User: The target is a bacterial GrpB family protein: MPMQVRVVAYDPAWKNDFEAERANIACALQDIVVCLHHIGSTAVPGIFAKPIIDILLVVDDTLRLDDMSSAMEQLGYEVMGEFGIPGRRYFRKDNSAGIRIRHVHAFASGSTNIERHLAFRDYLIAHPMKAQAYGQLKQRLAREHPHDMQAYVDGKDLFVKEHEAKAMYWRAACW
The starting design is a 64-residue minibinder: QRRIDEAARRARRERALRRARYAARLRARLRDGTLSPERRARLEQLLEKAERADEDDAEAFSWW

In silico complex, binder last:
């Protein structure tokens, strides 16, 4: 049965949820962790979002992370590998009811994917009206496709691609 | 609405292509006769996941 698409109002507890998971991952992975960032829509105050905490894990070497797959599994993560994004290690976690609650996207230091995702987060934080417009788009897509995650993801792609490009320009600009 | 629909179709094709390329790389790695049994088992699990397409896997390509 397809997963239900739920989009909810921003929850301040999401910051605490991230910090708790950050601590668990840092403890389990020890010295391979360079840093852990809260990313995705739940990192943007005031936004409507799916209540799934997205975490950017920066490691010194993704091959060393591969050797730690059991440690991630002990935290409840499913190990997904690159799953279509070269250089990424993807992990996902459901709660006991089978509802998705965490995604981890890991990259080695120096990956351009790190800057892209941080820039987009920071851009939406700095542009509340853009974040509001995106939240409204997501709410509409969830109403139109309540059981079709692919259609939900497809429907927001144009907005994401356009604003990722703007975010990278904004971050790089000397203005 | 037309720009949104066009982008949706492109995104779907792009994700499918990325998954197919990943599966192909996993198959190529599995042809290496020097893999430890442990690494082979892990790669086989990853390949199975990559080939099992469903709607929930679209989230792997978008965390926004």
How does it sit on the target?

Reply: The binder's first helix runs along the target helix bearing Asp154 and Lys161, then reaches the target loop around Phe83. Its second helix lies by target Glu73 and the strand carrying Met80. Its third helix and tail run past target Tyr90 and His105, ending with Trp64 among target Phe120, Arg121 and Leu124. All structures and outcomes here are computed, and none comes from an assay. Each mutant is compared with the reference, the best design so far.

User: Should R42V be avoided?

Reply: Not necessarily; it is predicted to be neutral. Arg42, in the binder's second helix, forms a salt bridge with target Glu73, while valine finds no lasting partner. The bridge from binder Arg39 to target Asp67 also goes, so both seem dispensable. The starting design remains the reference.

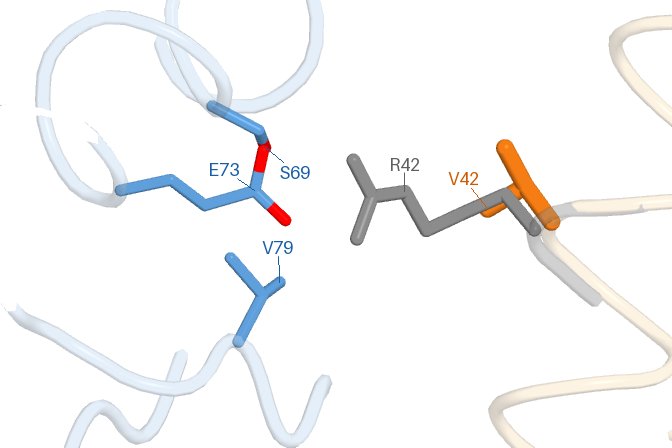
R42V near target Ser69, Glu73 and Val79, with the old side chain in gray, the new one in orange and target residues in blue. In every panel, a dashed line is a polar contact in that particular model; some don't hold up in repeat predictions, and the text doesn't count them.

User: Would W63P hurt the binder's grip on the target?

Reply: No, the predicted grip improves. Trp63, in the binder's tail, rests against target Ile85, His105 and His117. Proline keeps both histidines and trades Ile85 for target Ile39 and Asp54. Binder Trp64 gains contact with target Val44, and binder Arg18 gains a hydrogen bond to the backbone of target Gly84. A compact ring that restricts the backbone may seat the tail better. This mutant becomes the reference.

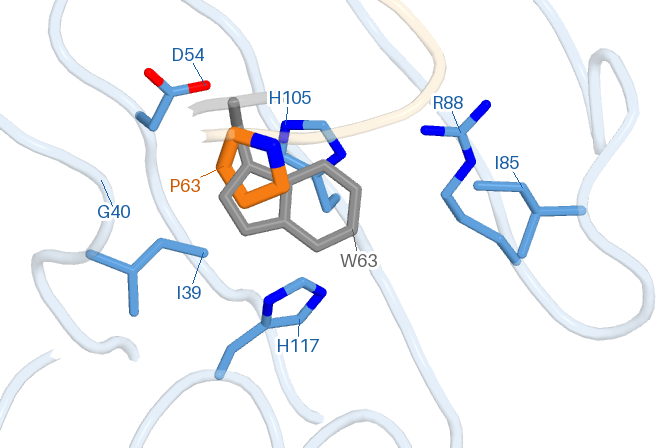
W63P among target Ile39, Asp54, Ile85, His105 and His117.

User: Would you expect A7M/D56I/S62Y/P63L to loosen the binder's hold?

Reply: Yes, the modelled hold loosens greatly. In the first helix, Met7 touches target Leu158 as alanine does. In the third, Ile56 gives up the aspartate's contact with target Met3. In the tail, Tyr62 reaches target Val153, Asp157 and Val160, engaging far more than serine, while Leu63 loses proline's contact with target Asp54. The tyrosine's new contacts do not rescue the combination, and no single substitution can be blamed.

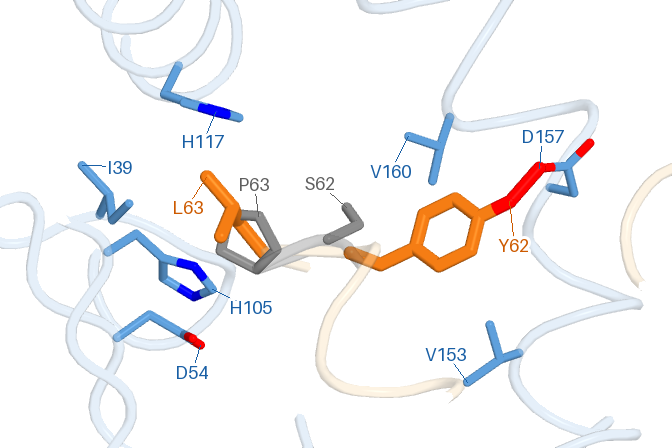
P63L and S62Y with target Ile39, Asp54, His105, His117, Val153, Asp157 and Val160.

User: Does the R15E mutant bind less or more avidly than the reference?

Reply: Less avidly, by prediction. Arg15, in the binder's first helix, pairs with target Asp154, whereas glutamate has no steady partner. The helix also loses contacts with target Asp157, Leu158 and Lys161. Placing an acid beside an acidic surface probably unsettles this whole stretch.

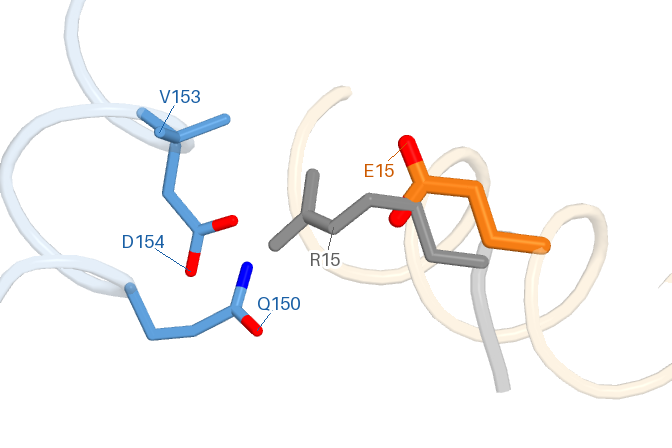
R15E beside target Gln150, Val153 and Asp154.

User: Would R15N/A58V/P63L/W64T outcompete the reference for the target?

Reply: No, it is predicted to lose. Asn15 drops the bridge to target Asp154, while Val58 in the third helix adds contact with target Met149. Leu63 shifts toward target Phe120 and Glu164. Thr64 hydrogen-bonds to target Ser41 and Asp54 but gives up tryptophan's broad packing against target Val44, Phe120, Leu124 and Val160. The lost bridge and the vacated pocket are both plausible costs.

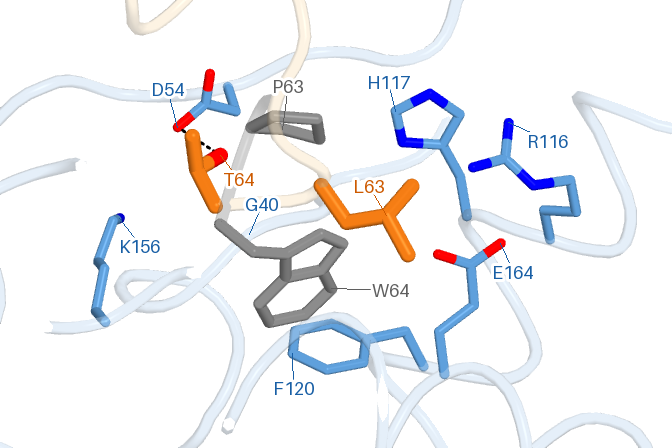
W64T and P63L with target Gly40, Asp54, His117, Phe120, Lys156 and Glu164.

User: Should R3F/R15L/Y22H/A60K be avoided?

Reply: Yes, predicted binding drops sharply. Phe3 and Leu15 remove the first helix's salt bridges to target Glu162 and Asp154. Further along, Tyr22 hydrogen-bonds to the backbone of target Met80 and Glu82, while His22 bonds to Phe83 and Gly84 instead. Lys60 keeps alanine's contacts with target Phe83, Arg88 and Tyr90, though it brings a positive charge near that arginine. The individual effects cannot be separated.

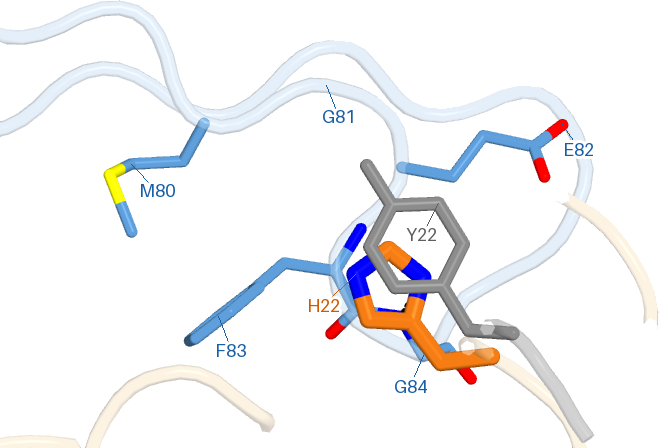
Y22H against target Met80, Gly81, Glu82, Phe83 and Gly84.

User: Would A11V/R12K/S62M/W64F hurt the binder's grip?

Reply: Yes, it is expected to weaken binding greatly. In the first helix, Val11 adds contact with target Asp154, but Lys12 loses arginine's salt bridge to it despite keeping the charge. Met62 gains packing around target Val153 and Val160. Phe64 still meets target Phe120, yet no longer reaches target Val44, Arg121 or Leu124, and cannot make tryptophan's hydrogen bond to target His117. Even conservative substitutions can shed specific contacts, though none is tested alone here.

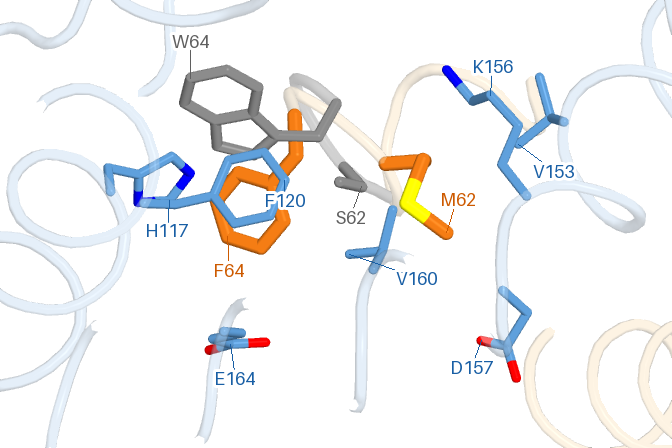
W64F and S62M with target His117, Phe120, Val153, Asp157, Val160 and Glu164.

User: Would you expect R12Y/Y22P/E59Q/P63R to loosen the hold?

Reply: Yes, and by a wide margin in the prediction. Tyr12 loses arginine's contacts with target Gln150 and Asp154. Pro22 only grazes the target loop and may distort its own helix. In the third helix, uncharged Gln59 forfeits glutamate's bridges to target Lys50 and Arg100. Arg63 gains a bridge to target Glu164 but leaves target Ile39, Asp54 and His105. Several parts of the interface suffer together.

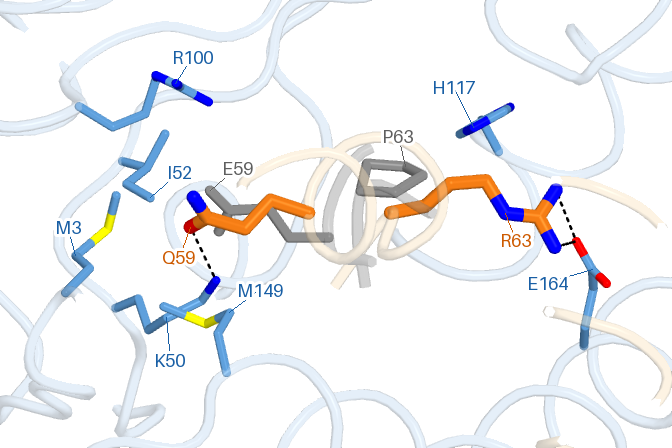
P63R and E59Q with target Lys50, Arg100, His117, Met149 and Glu164.

User: Does A8G/Y22W/E38R/E55P bind less or more avidly than the reference?

Reply: More avidly, according to the prediction. Trp22 exchanges tyrosine's backbone hydrogen bonds for packing across target Met80 through Gly84, where two glycines leave room for a flat ring. Pro55, in the third helix, keeps contact with target Gln150 and removes an acid close to target Asp148. Gly8 has less contact with target Asp154 than alanine, and position 38 makes no steady contact either way. Broader packing and less repulsion could both help, but neither is isolated. All four substitutions pass into the new reference.

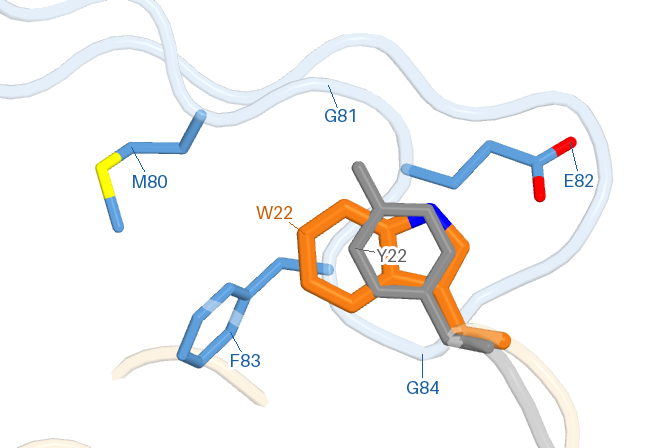
Y22W against target Met80, Gly81, Glu82, Phe83 and Gly84.

User: Would E14V outcompete the reference?

Reply: Plausibly not; they are predicted to be evenly matched. Glu14, in the first helix, bridges to target Lys161, and valine makes no lasting contact. That charge pair apparently adds little, and the reference stays.

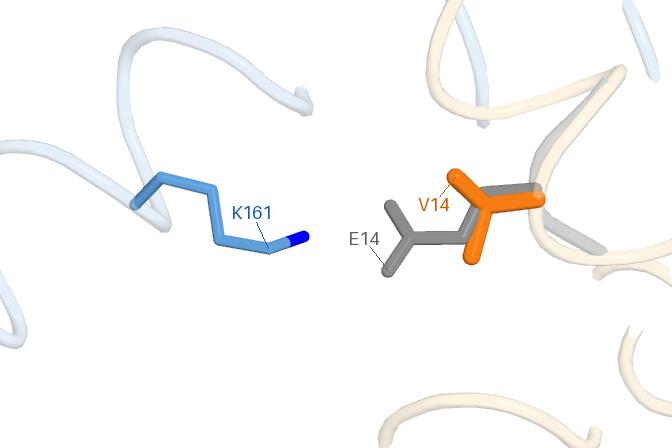
E14V near target Lys161.

User: Should R18L be avoided?

Reply: Not necessarily; the computed effect is neutral. Arg18, in the first helix, both touches target Gly84 and hydrogen-bonds to its backbone. Leucine keeps only the packing. The same bond disappears in several weaker mutants, but this result suggests its loss alone does not explain them. The reference keeps arginine.

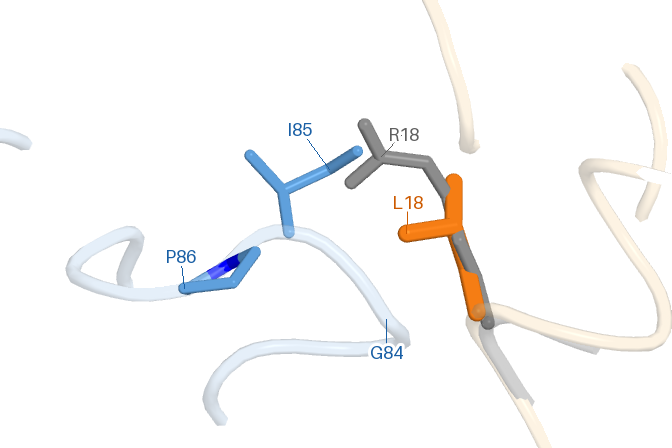
R18L beside target Gly84, Ile85 and Pro86.

User: Would R15E hurt the grip of the current reference, which carries Trp22?

Reply: Yes, predicted binding weakens here too. Glutamate loses the bridge to target Asp154 and only brushes target Gln150 and Val153. Binder Pro55 also loses contact with target Gln150. The same result in two backgrounds supports a preference for positive charge at position 15.

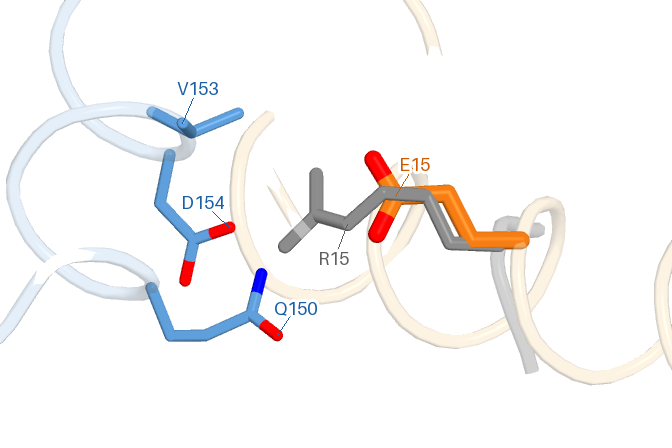
R15E in the Trp22 background, beside target Gln150, Val153 and Asp154.

User: Would you expect R12Y/R42K/E59R/A60S to loosen the hold?

Reply: Yes, the computed hold is far looser. Tyr12 loses the bridge to target Asp154, while Lys42 keeps the one to target Glu73 and Ser60 preserves alanine's contacts. Arg59 touches more of the target than glutamate does, but replaces bridges to target Lys50 and Arg100 with a positive charge beside them. That reversal is a likely cost, although the changes come together.

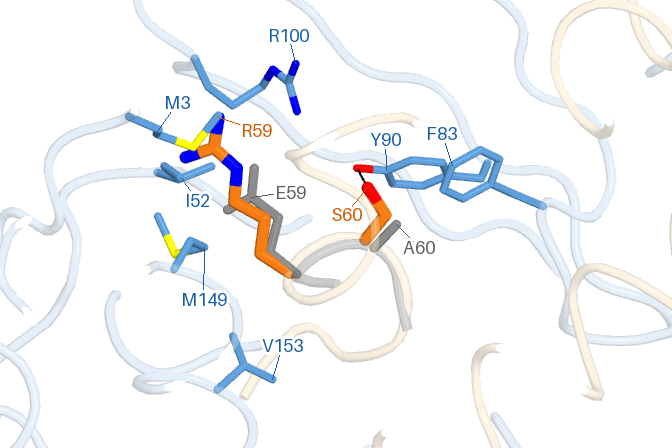
E59R and A60S with target Met3, Ile52, Phe83, Tyr90, Arg100 and Met149.

User: Does R15G/R19E/R42L/A60I bind less or more avidly than the reference?

Reply: Much less avidly, the prediction says. Gly15 removes the bridge to target Asp154, and Glu19, also in the first helix, loses arginine's faint contact with target Phe83. Leu42 leaves target Glu73 for Asp66. Ile60 only skims target Phe83 and Tyr90 and loses alanine's backbone bond to target Arg88. A branched side chain may fit poorly there, but any of the other changes could contribute.

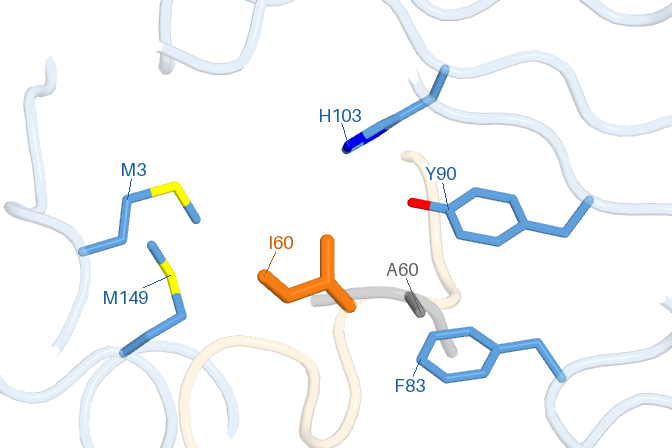
A60I with target Met3, Phe83, Tyr90, His103 and Met149.

User: Would R19D outcompete the reference?

Reply: No, it is predicted to lose badly. Arg19 hardly touches target Phe83, and aspartate actually gains a hydrogen bond to the backbone of target Gly84, so the local contacts do not explain the drop. Further away, the first helix loses contact with target Asp157, Leu158 and Glu162. An acid here may shift that helix, which also fits the weak mutant containing Glu19.

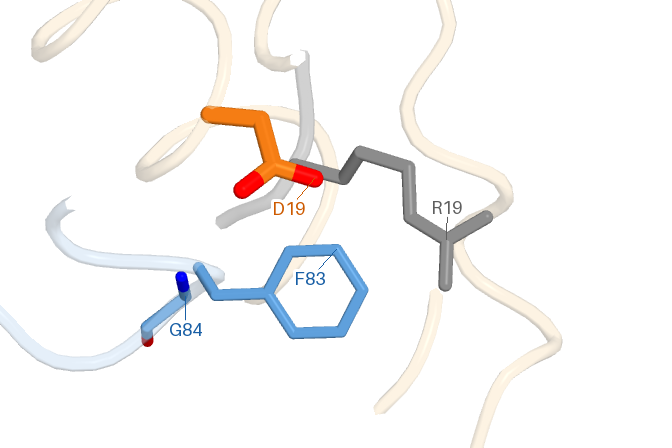
R19D beside target Phe83 and Gly84.

User: Should L46Y be avoided?

Reply: Not necessarily; predicted binding is about the same. Leu46, in the second helix, lies on target Met80 and Gly81. Tyrosine extends to target Val79, while binder Trp22 loses contact with target Met80. The larger ring may simply redistribute the packing, and leucine stays.

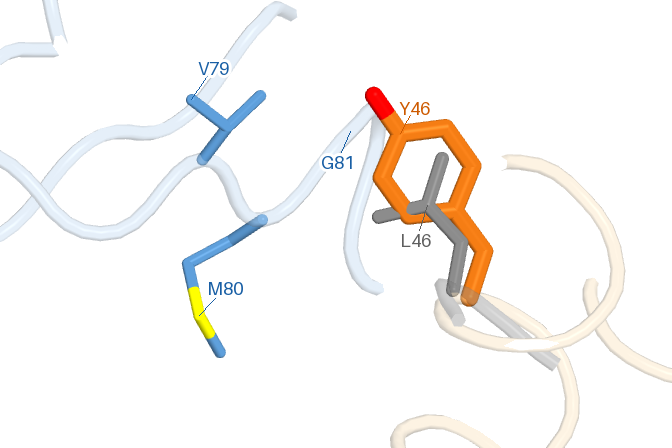
L46Y against target Val79, Met80 and Gly81.

User: Would R25V hurt the binder's grip?

Reply: No, binding is predicted to hold steady. Arg25, in the first helix, bridges to target Glu82, and valine has no stable partner. Binder Trp22 loses some packing, while binder Lys49 gains a hydrogen bond to the backbone of target Val79. The bridge looks optional, and the reference is unchanged.

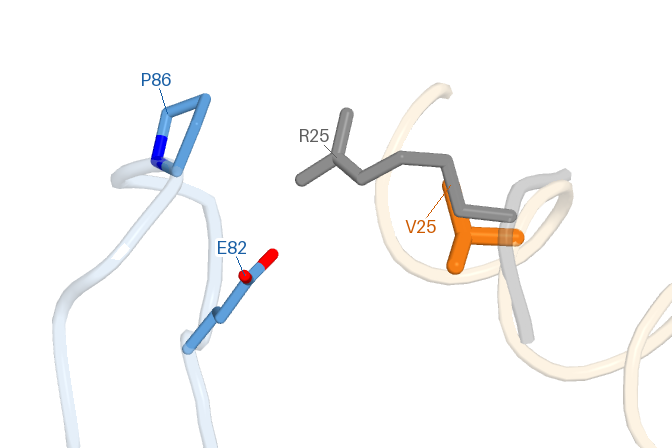
R25V near target Glu82 and Pro86.

User: Would you expect R25I to loosen the hold?

Reply: No, the modelled hold is essentially unchanged. Isoleucine only grazes target Glu82, and the surrounding contacts shift much as they do with valine. Both results suggest that position 25 can do without its charge, though neither displaces the reference.

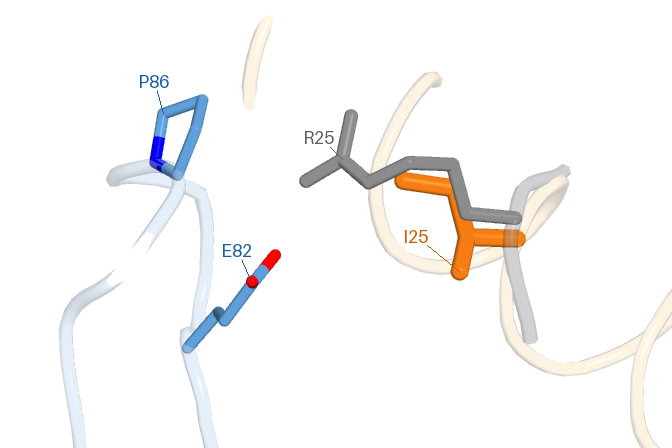
R25I near target Glu82 and Pro86.

User: Which design is best overall?

Reply: The one carrying W63P and A8G/Y22W/E38R/E55P, which is predicted to bind far better than the start, with a confidently modelled interface.
Its sequence is: QRRIDEAGRRARRERALRRARWAARLRARLRDGTLSPRRRARLEQLLEKAERADPDDAEAFSPW

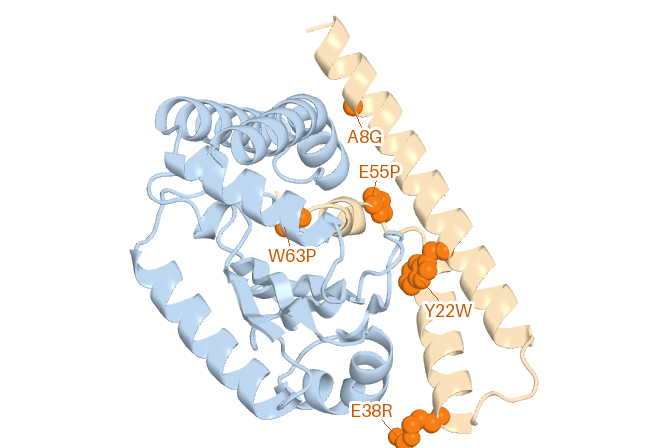
The final complex, with the target in pale blue, the binder in pale orange and the side chains that differ from the start as orange spheres.

User: What does this target want from a binder?

Reply: The predictions favor proline over tryptophan at binder position 63, against target Ile39, His105 and His117, and arginine at 15, facing target Asp154. They also favor keeping Arg19, despite its slight contact. Single substitutions support all three choices.

Evidence from combined substitutions is less certain. It points to Trp64 filling the pocket around target Phe120, a broad aromatic ring at 22 over target Met80 through Gly84, Arg12 beside target Asp154, and an acid at 59 between target Lys50 and Arg100. Alanine suits position 60, against target Phe83 and Tyr90, and an uncharged residue may suit 55, near target Asp148.

Binder positions 14, 18, 25, 42 and 46 tolerate the replacements tried singly, so not every salt bridge matters equally. The predictions argue most directly against acids at 15 and 19, and more tentatively against a positive charge at 59 or a smaller side chain at 64.